# Shaping a minibinder against an archaeal PqqD family protein

The target is a PqqD family protein from an Altiarchaeales archaeon, and the sequence used here may be one domain of it. The site is a largely helical surface, with nonpolar side chains amid acidic ones, together with the nearby N-terminus.

Target sequence: MEIKNYLRPVESENSFKLKRDHDVVIAEIHDIEGLRNAIEIVPGDVIAFHMDNRNDFAAWIESIVGCNTLGKALQEIQLNSEDIESTRRKLVEVLDLSISLMKEVLGETKD

Starting binder, 64 residues: DLKLIKKVIKAFKKVVKRKKKEYKKENPGDEEAIKKYNKFIDEVAKIQLEQFFKDYFKYLKKKQ

Computed backbone of the complex, before any changes:
Amino acid sequence: MEIKNYLRPVESENSFKLKRDHDVVIAEIHDIEGLRNAIEIVPGDVIAFHMDNRNDFAAWIESIVGCNTLGKALQEIQLNSEDIESTRRKLVEVLDLSISLMKEVLGETKD
Amino acid sequence: DLKLIKKVIKAFKKVVKRKKKEYKKENPGDEEAIKKYNKFIDEVAKIQLEQFFKDYFKYLKKKQ
């Protein structure tokens, strides 16, 4: 039985362009695990850039990766400009748990 | 395939239990933080289970 594998990497044309500002791309992310790992380590201004009156992480997960429920969950996280580290923790925790559960689904449907 | 659904629910409960246990171990005595974390974990797991059901029903219709 095959259920959609949200952990599968996307094509380079659909990769997430991680930016410090409009002109500075610092990484290209190809899958959800890559996004989670990047959010954990990047400078806080990268997180603030992608969450400036929008949520680029949520948009990519919903529209490109196609995991609508995860996209909606990420969309509920608001940037706390006074404590970006609390926002980082929430983003990482949502992604980390979701990845773990996606791996469980893959493990149960592999056979 | 009720068997598959039960296996996925059981696996989700196992992951949730492990995450809650790890958080409590890392934050001993902070009961308000633990309670908030437990609620958060439950909510995310519920959302992911919903996604699994949506995908599962799509799979069943494709097999018909």

The binder's first helix lies along target Leu97, Leu101, Glu104 and Glu108. Its second runs from target Glu93 past Thr69 to Met1. All structures and effects on binding are computed, not measured by experiment. Every mutation is in the binder, and each mutant is compared with the working design, the best so far.

## 1. Position 19

The mutation p.Lys19Phe is predicted to improve binding. Lys19, in the first helix, forms a salt bridge with target Asp96 and leans on Leu97. Phenylalanine gives up the charge but covers both residues and Ser100, suggesting that a broad nonpolar face is worth more here than the ion pair. This mutant becomes the working design.

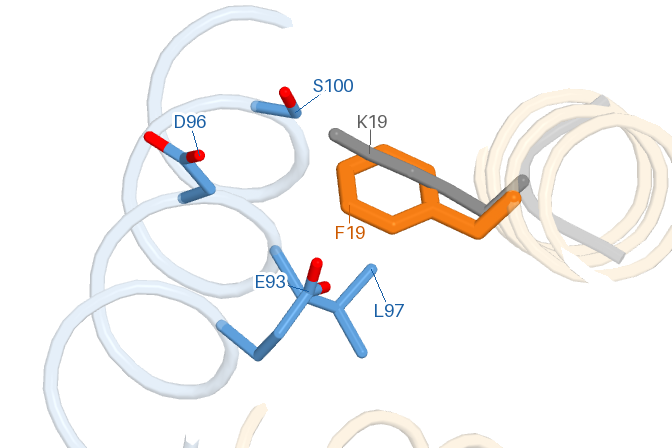
The p.Lys19Phe mutation beside target Glu93, Asp96, Leu97 and Ser100, with the old side chain gray, the new one orange and target residues blue. These views use one predicted model apiece and draw its polar contacts as dashes; a bond that most other predictions lack is treated as absent in the text.

## 2. Position 12

With p.Phe12Tyr, binding is predicted to be impaired, so Phe12 stays. Both rings rest on target Leu101 and Val105 from the first helix, and the contacts alone do not explain the difference. The added hydroxyl may be unwelcome on this nonpolar patch.

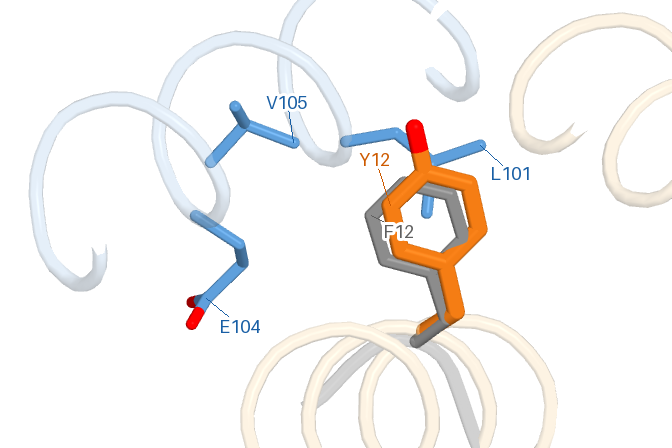
The p.Phe12Tyr mutation near target Leu101, Glu104 and Val105.

## 3. Position 59

Near the end of the second helix, p.Tyr59Phe is predicted to impair binding and is dropped. Tyrosine touches target Met1 and Ile3, phenylalanine only Met1. Binder Leu4, Lys7 and Val8 also lose target Glu108 while other first-helix contacts form, so the cost may not be purely local.

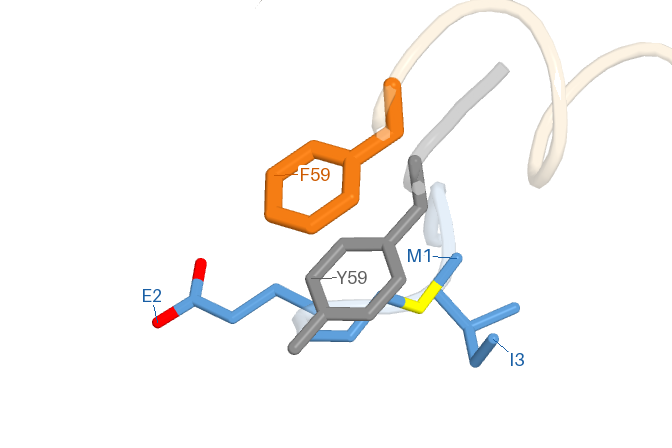
The p.Tyr59Phe mutation near target Met1, Glu2 and Ile3.

## 4. Position 19

The mutation p.Phe19Leu is predicted to impair binding severely. Where the ring covers target Asp96, Leu97 and Ser100, leucine only grazes Leu97 and Leu101, and the binder shifts on the target. Hydrophobicity alone seems insufficient without the ring's reach and breadth. Phe19 is retained.

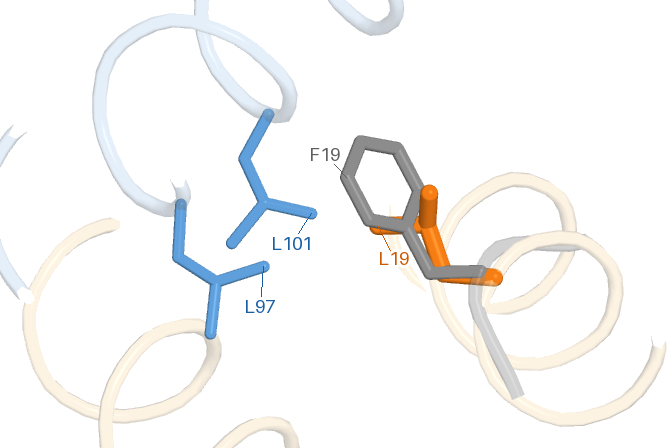
The p.Phe19Leu mutation near target Leu97 and Leu101, with the old binder superimposed on the new pose.

## 5. Positions 41 and 51

Together, p.Ile41Met and p.Gln51Ile are predicted to impair binding severely and are discarded. In the second helix, Ile41 contacts target Leu97, while Gln51 hydrogen-bonds to target Tyr6 and Thr69. Isoleucine cannot make those bonds, but the mutant has no reliable placement on the target, and neither mutation can be singled out.

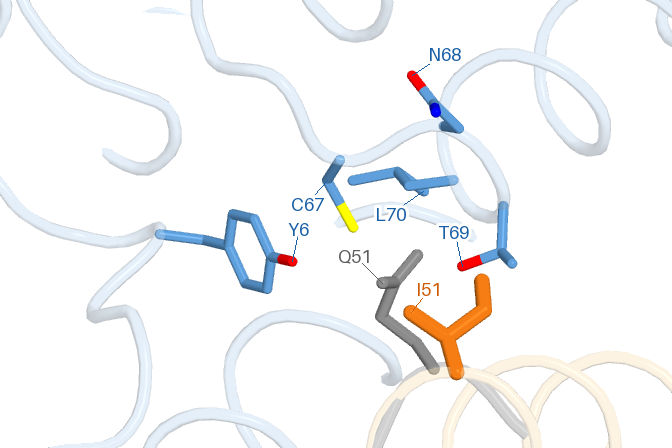
The p.Gln51Ile mutation near target Tyr6, Cys67, Asn68, Thr69 and Leu70, with the mutant superimposed on the earlier pose.

## 6. Position 12

A large impairment of binding is predicted for p.Phe12Met, which is set aside. Phenylalanine sits against target Leu101 and Val105, whereas the methionine mutant cannot be positioned with confidence. A flexible, unbranched chain may support this patch poorly.

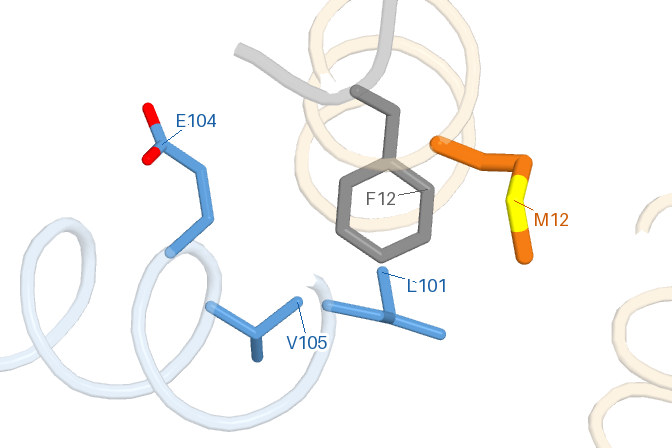
The p.Phe12Met mutation near target Leu101, Glu104 and Val105.

## 7. Position 51

The mutation p.Gln51Ala leaves predicted binding about the same. Alanine still touches target Thr69 but loses the hydrogen bonds to it and to Tyr6. Those bonds appear dispensable, although a new salt bridge from binder Lys14 to target Glu104 may compensate. The working design keeps Gln51.

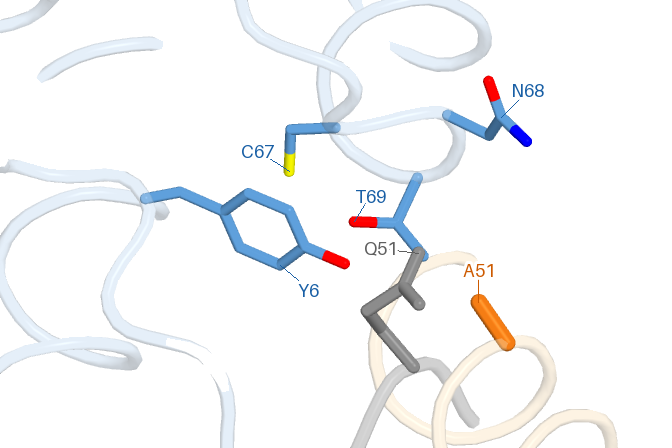
The p.Gln51Ala mutation near target Tyr6, Cys67, Asn68 and Thr69.

## 8. Positions 8 and 55

The pair p.Val8Leu and p.Asp55Glu is predicted to impair binding greatly and is not kept. In the first helix, Leu8 adds target Val105 to valine's contact with Glu108. In the second, the longer Glu55 loses aspartate's hydrogen bond to target Tyr6 and only brushes Ile3. Either enlargement could disturb the fit.

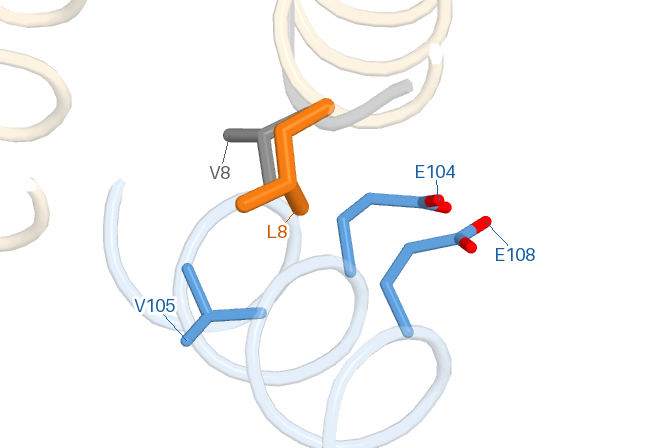
The p.Val8Leu mutation near target Glu104, Val105 and Glu108.

## 9. Position 37

Predicted binding is essentially unchanged by p.Tyr37Phe, and Tyr37 remains. This second-helix ring still lies against target Glu93 after losing its hydrogen bond to it. The bond seems to add little, perhaps because water can satisfy both partners equally well.

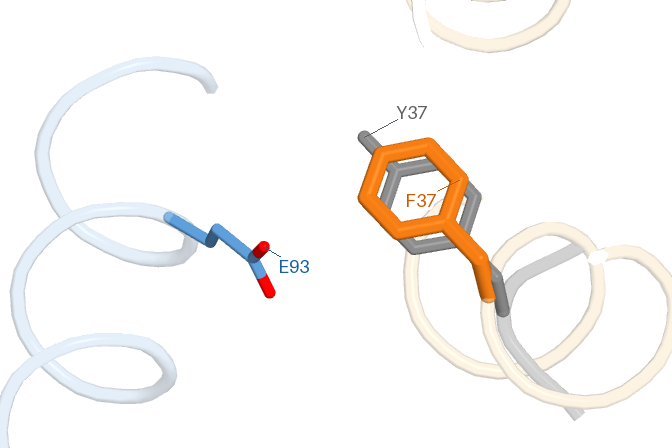
The p.Tyr37Phe mutation beside target Glu93.

## 10. Position 12

The mutation p.Phe12Trp is predicted to impair binding sharply and is rejected. Although larger, tryptophan keeps only target Leu101 and loses Val105, while binder Val8 leaves target Glu108. The indole is probably too bulky to settle where phenylalanine does.

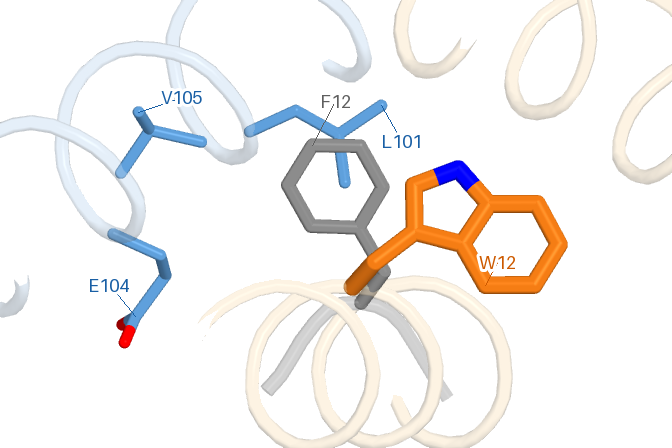
The p.Phe12Trp mutation near target Leu101, Glu104 and Val105.

## 11. Position 4

At the start of the first helix, p.Leu4Tyr is predicted to impair binding. Tyrosine keeps target Met1 and Thr109 but exchanges Glu108 for Ile3. Binder Lys7 and Val8 lose Glu108 too, so the ring may unseat this end of the helix. Leu4 stays.

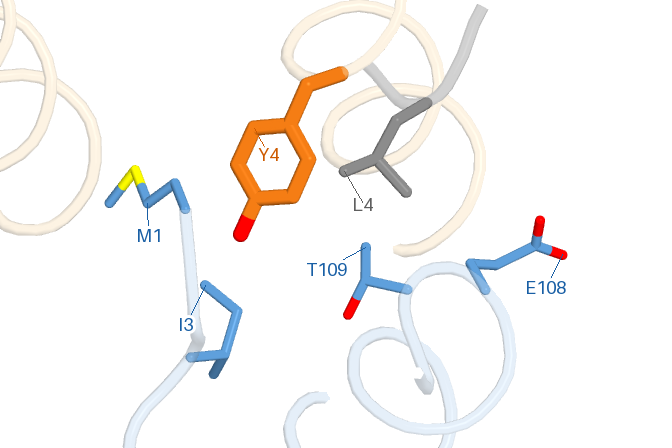
The p.Leu4Tyr mutation near target Met1, Ile3, Glu108 and Thr109.

## 12. Position 56

For p.Tyr56Arg, the prediction is impaired binding, and the working design stands. Late in the second helix, tyrosine only skims target Met1 and Ile3. Arginine makes firmer contact with Met1 but finds no salt bridge. Contacts elsewhere rearrange, and no clear cause emerges.

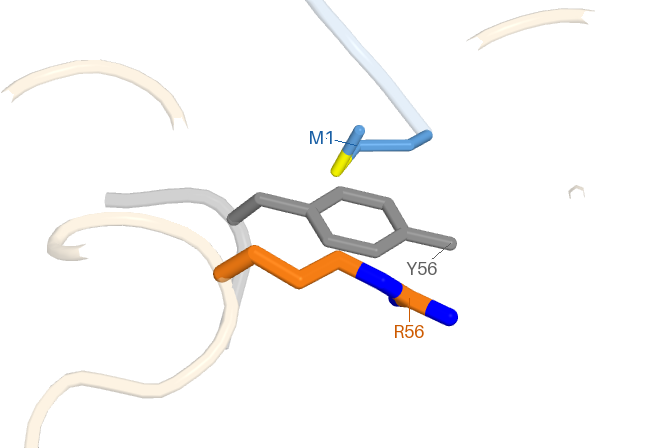
The p.Tyr56Arg mutation beside target Met1, with the old binder superimposed on the new pose.

## 13. Positions 44 and 48

Combining p.Val44Ala and p.Gln48Met is predicted to improve binding. These positions lie one turn apart in the second helix. Alanine largely gives up valine's contact with target Leu97, while methionine trades glutamine's Ser98 and Leu101 contacts for Thr69, Ala73, Leu97 and Ser98. Binder Phe40 also gains target Lys90, and binder Ile47 gains target Ala73.

The smaller residue may let the helix settle while the long nonpolar one fills the space between target helices. Neither is tested alone, and both enter the working design.

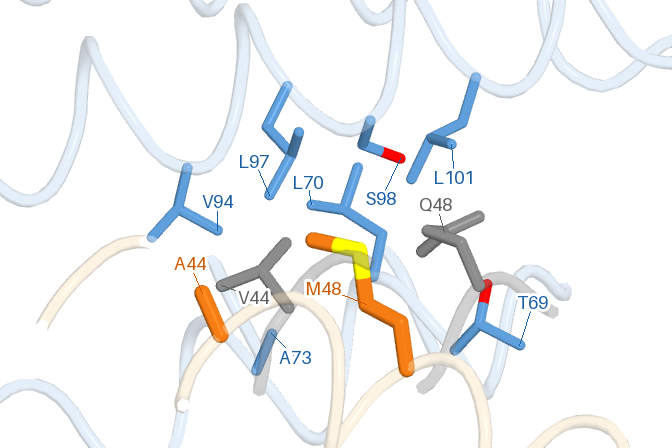
The p.Gln48Met and p.Val44Ala mutations near target Thr69, Leu70, Ala73, Val94, Leu97, Ser98 and Leu101.

## 14. Position 45

Next door, p.Ala45Val is predicted to impair binding and is not adopted. Valine meets target Leu97 more fully than alanine does, but binder Phe40 loses target Lys90. The branched side chain may prop the helix away from the surface.

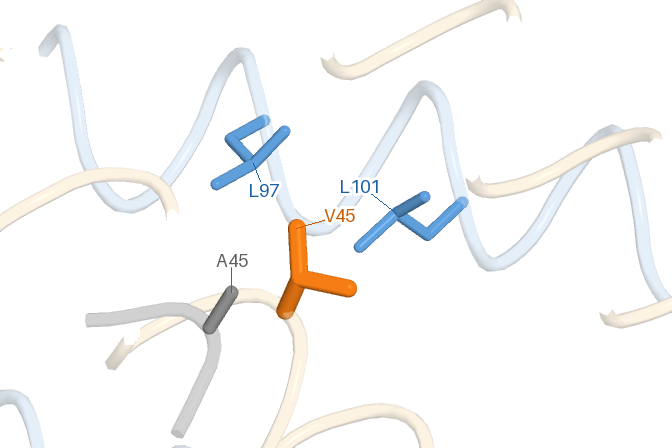
The p.Ala45Val mutation near target Leu97 and Leu101.

## 15. Positions 52 and 59

Binding is predicted to be impaired by p.Phe52Asn with p.Tyr59Glu, so both rings stay. Phe52 lightly touches target Met1, Ile3 and Thr69, and asparagine retains only the last. Glu59 loses tyrosine's hold on Met1, as does the unmutated binder Tyr56. Polar replacements seem ill-suited to this nonpolar corner, though their separate effects are unknown.

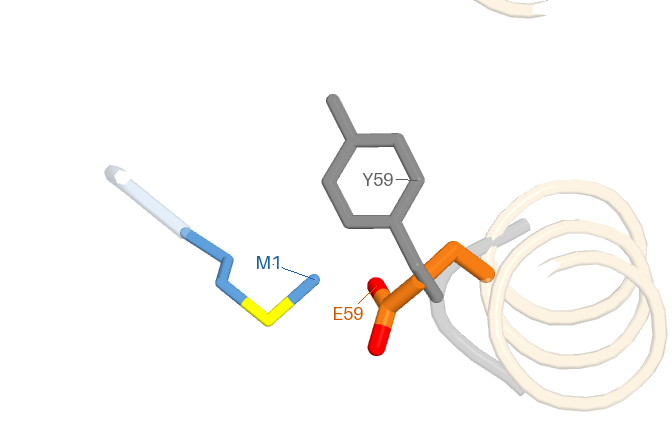
The p.Tyr59Glu mutation beside target Met1.

## 16. Position 22

The mutation p.Glu22Arg is predicted to improve binding and joins the working design. Glutamate, late in the first helix, makes no lasting contact with the target. Arginine forms a salt bridge with target Glu93, and reversing the charge probably also relieves repulsion from this acidic edge.

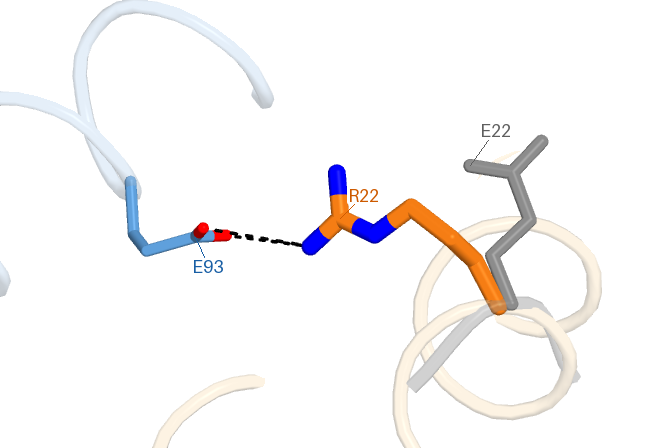
The p.Glu22Arg mutation beside target Glu93.

## 17. Position 12

With p.Phe12Leu, predicted binding hardly changes, and Phe12 is kept. In this background, both side chains contact only target Leu101, though the mutant loses binder Val15's contact with it. Aromaticity therefore seems unnecessary, at least by this stage.

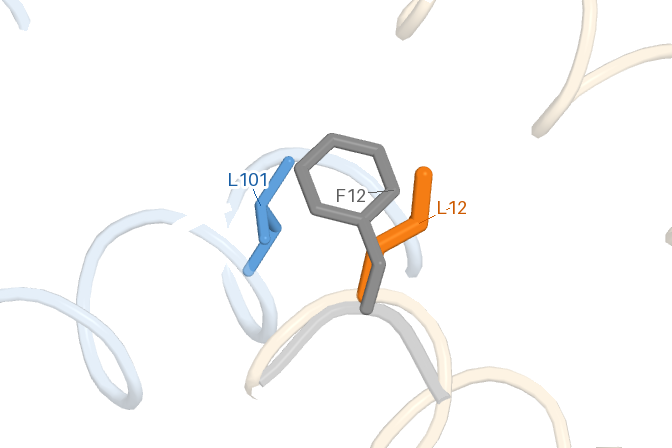
The p.Phe12Leu mutation beside target Leu101.

## The final design

The best design carries p.Lys19Phe, p.Glu22Arg, p.Val44Ala and p.Gln48Met. It is predicted to bind far better than the starting design, with a confidently modelled interface.

Final sequence: DLKLIKKVIKAFKKVVKRFKKRYKKENPGDEEAIKKYNKFIDEAAKIMLEQFFKDYFKYLKKKQ

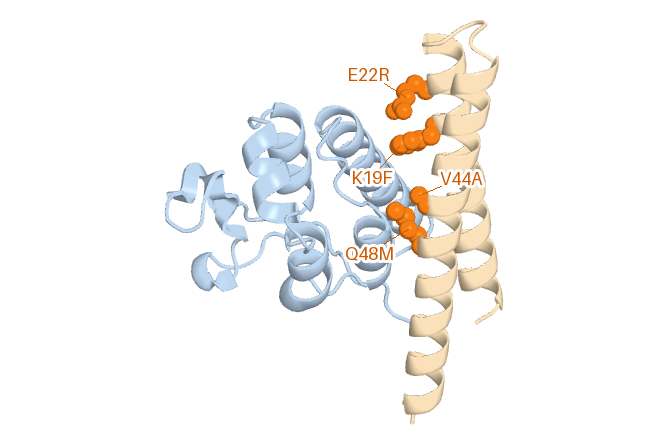
The whole final complex, with the target pale blue, the binder pale orange and side chains that differ from the start as orange spheres.

## What this target wants

The predictions favor nonpolar coverage of target Leu97 and Leu101. Binder position 19 does best with phenylalanine, and position 12 takes phenylalanine or, in the later design, leucine. On the second helix, the favored arrangement pairs a small residue at 44 with methionine at 48, which reaches target Thr69 and Ala73.

The acidic rim suits positive charge. Binder Arg22 pairs with target Glu93, and binder Lys14 and Arg18, though never mutated, pair with target Glu104 in the final model. Near the target's N-terminus, the predictions favor keeping binder Leu4, Tyr56 and Tyr59. The hydrogen bonds from binder positions 37 and 51 appear to matter little.

The predictions argue against tyrosine, methionine or tryptophan at binder position 12, leucine at 19, added bulk at 4 or 45, and replacing the rings at 52 and 59 together with polar side chains.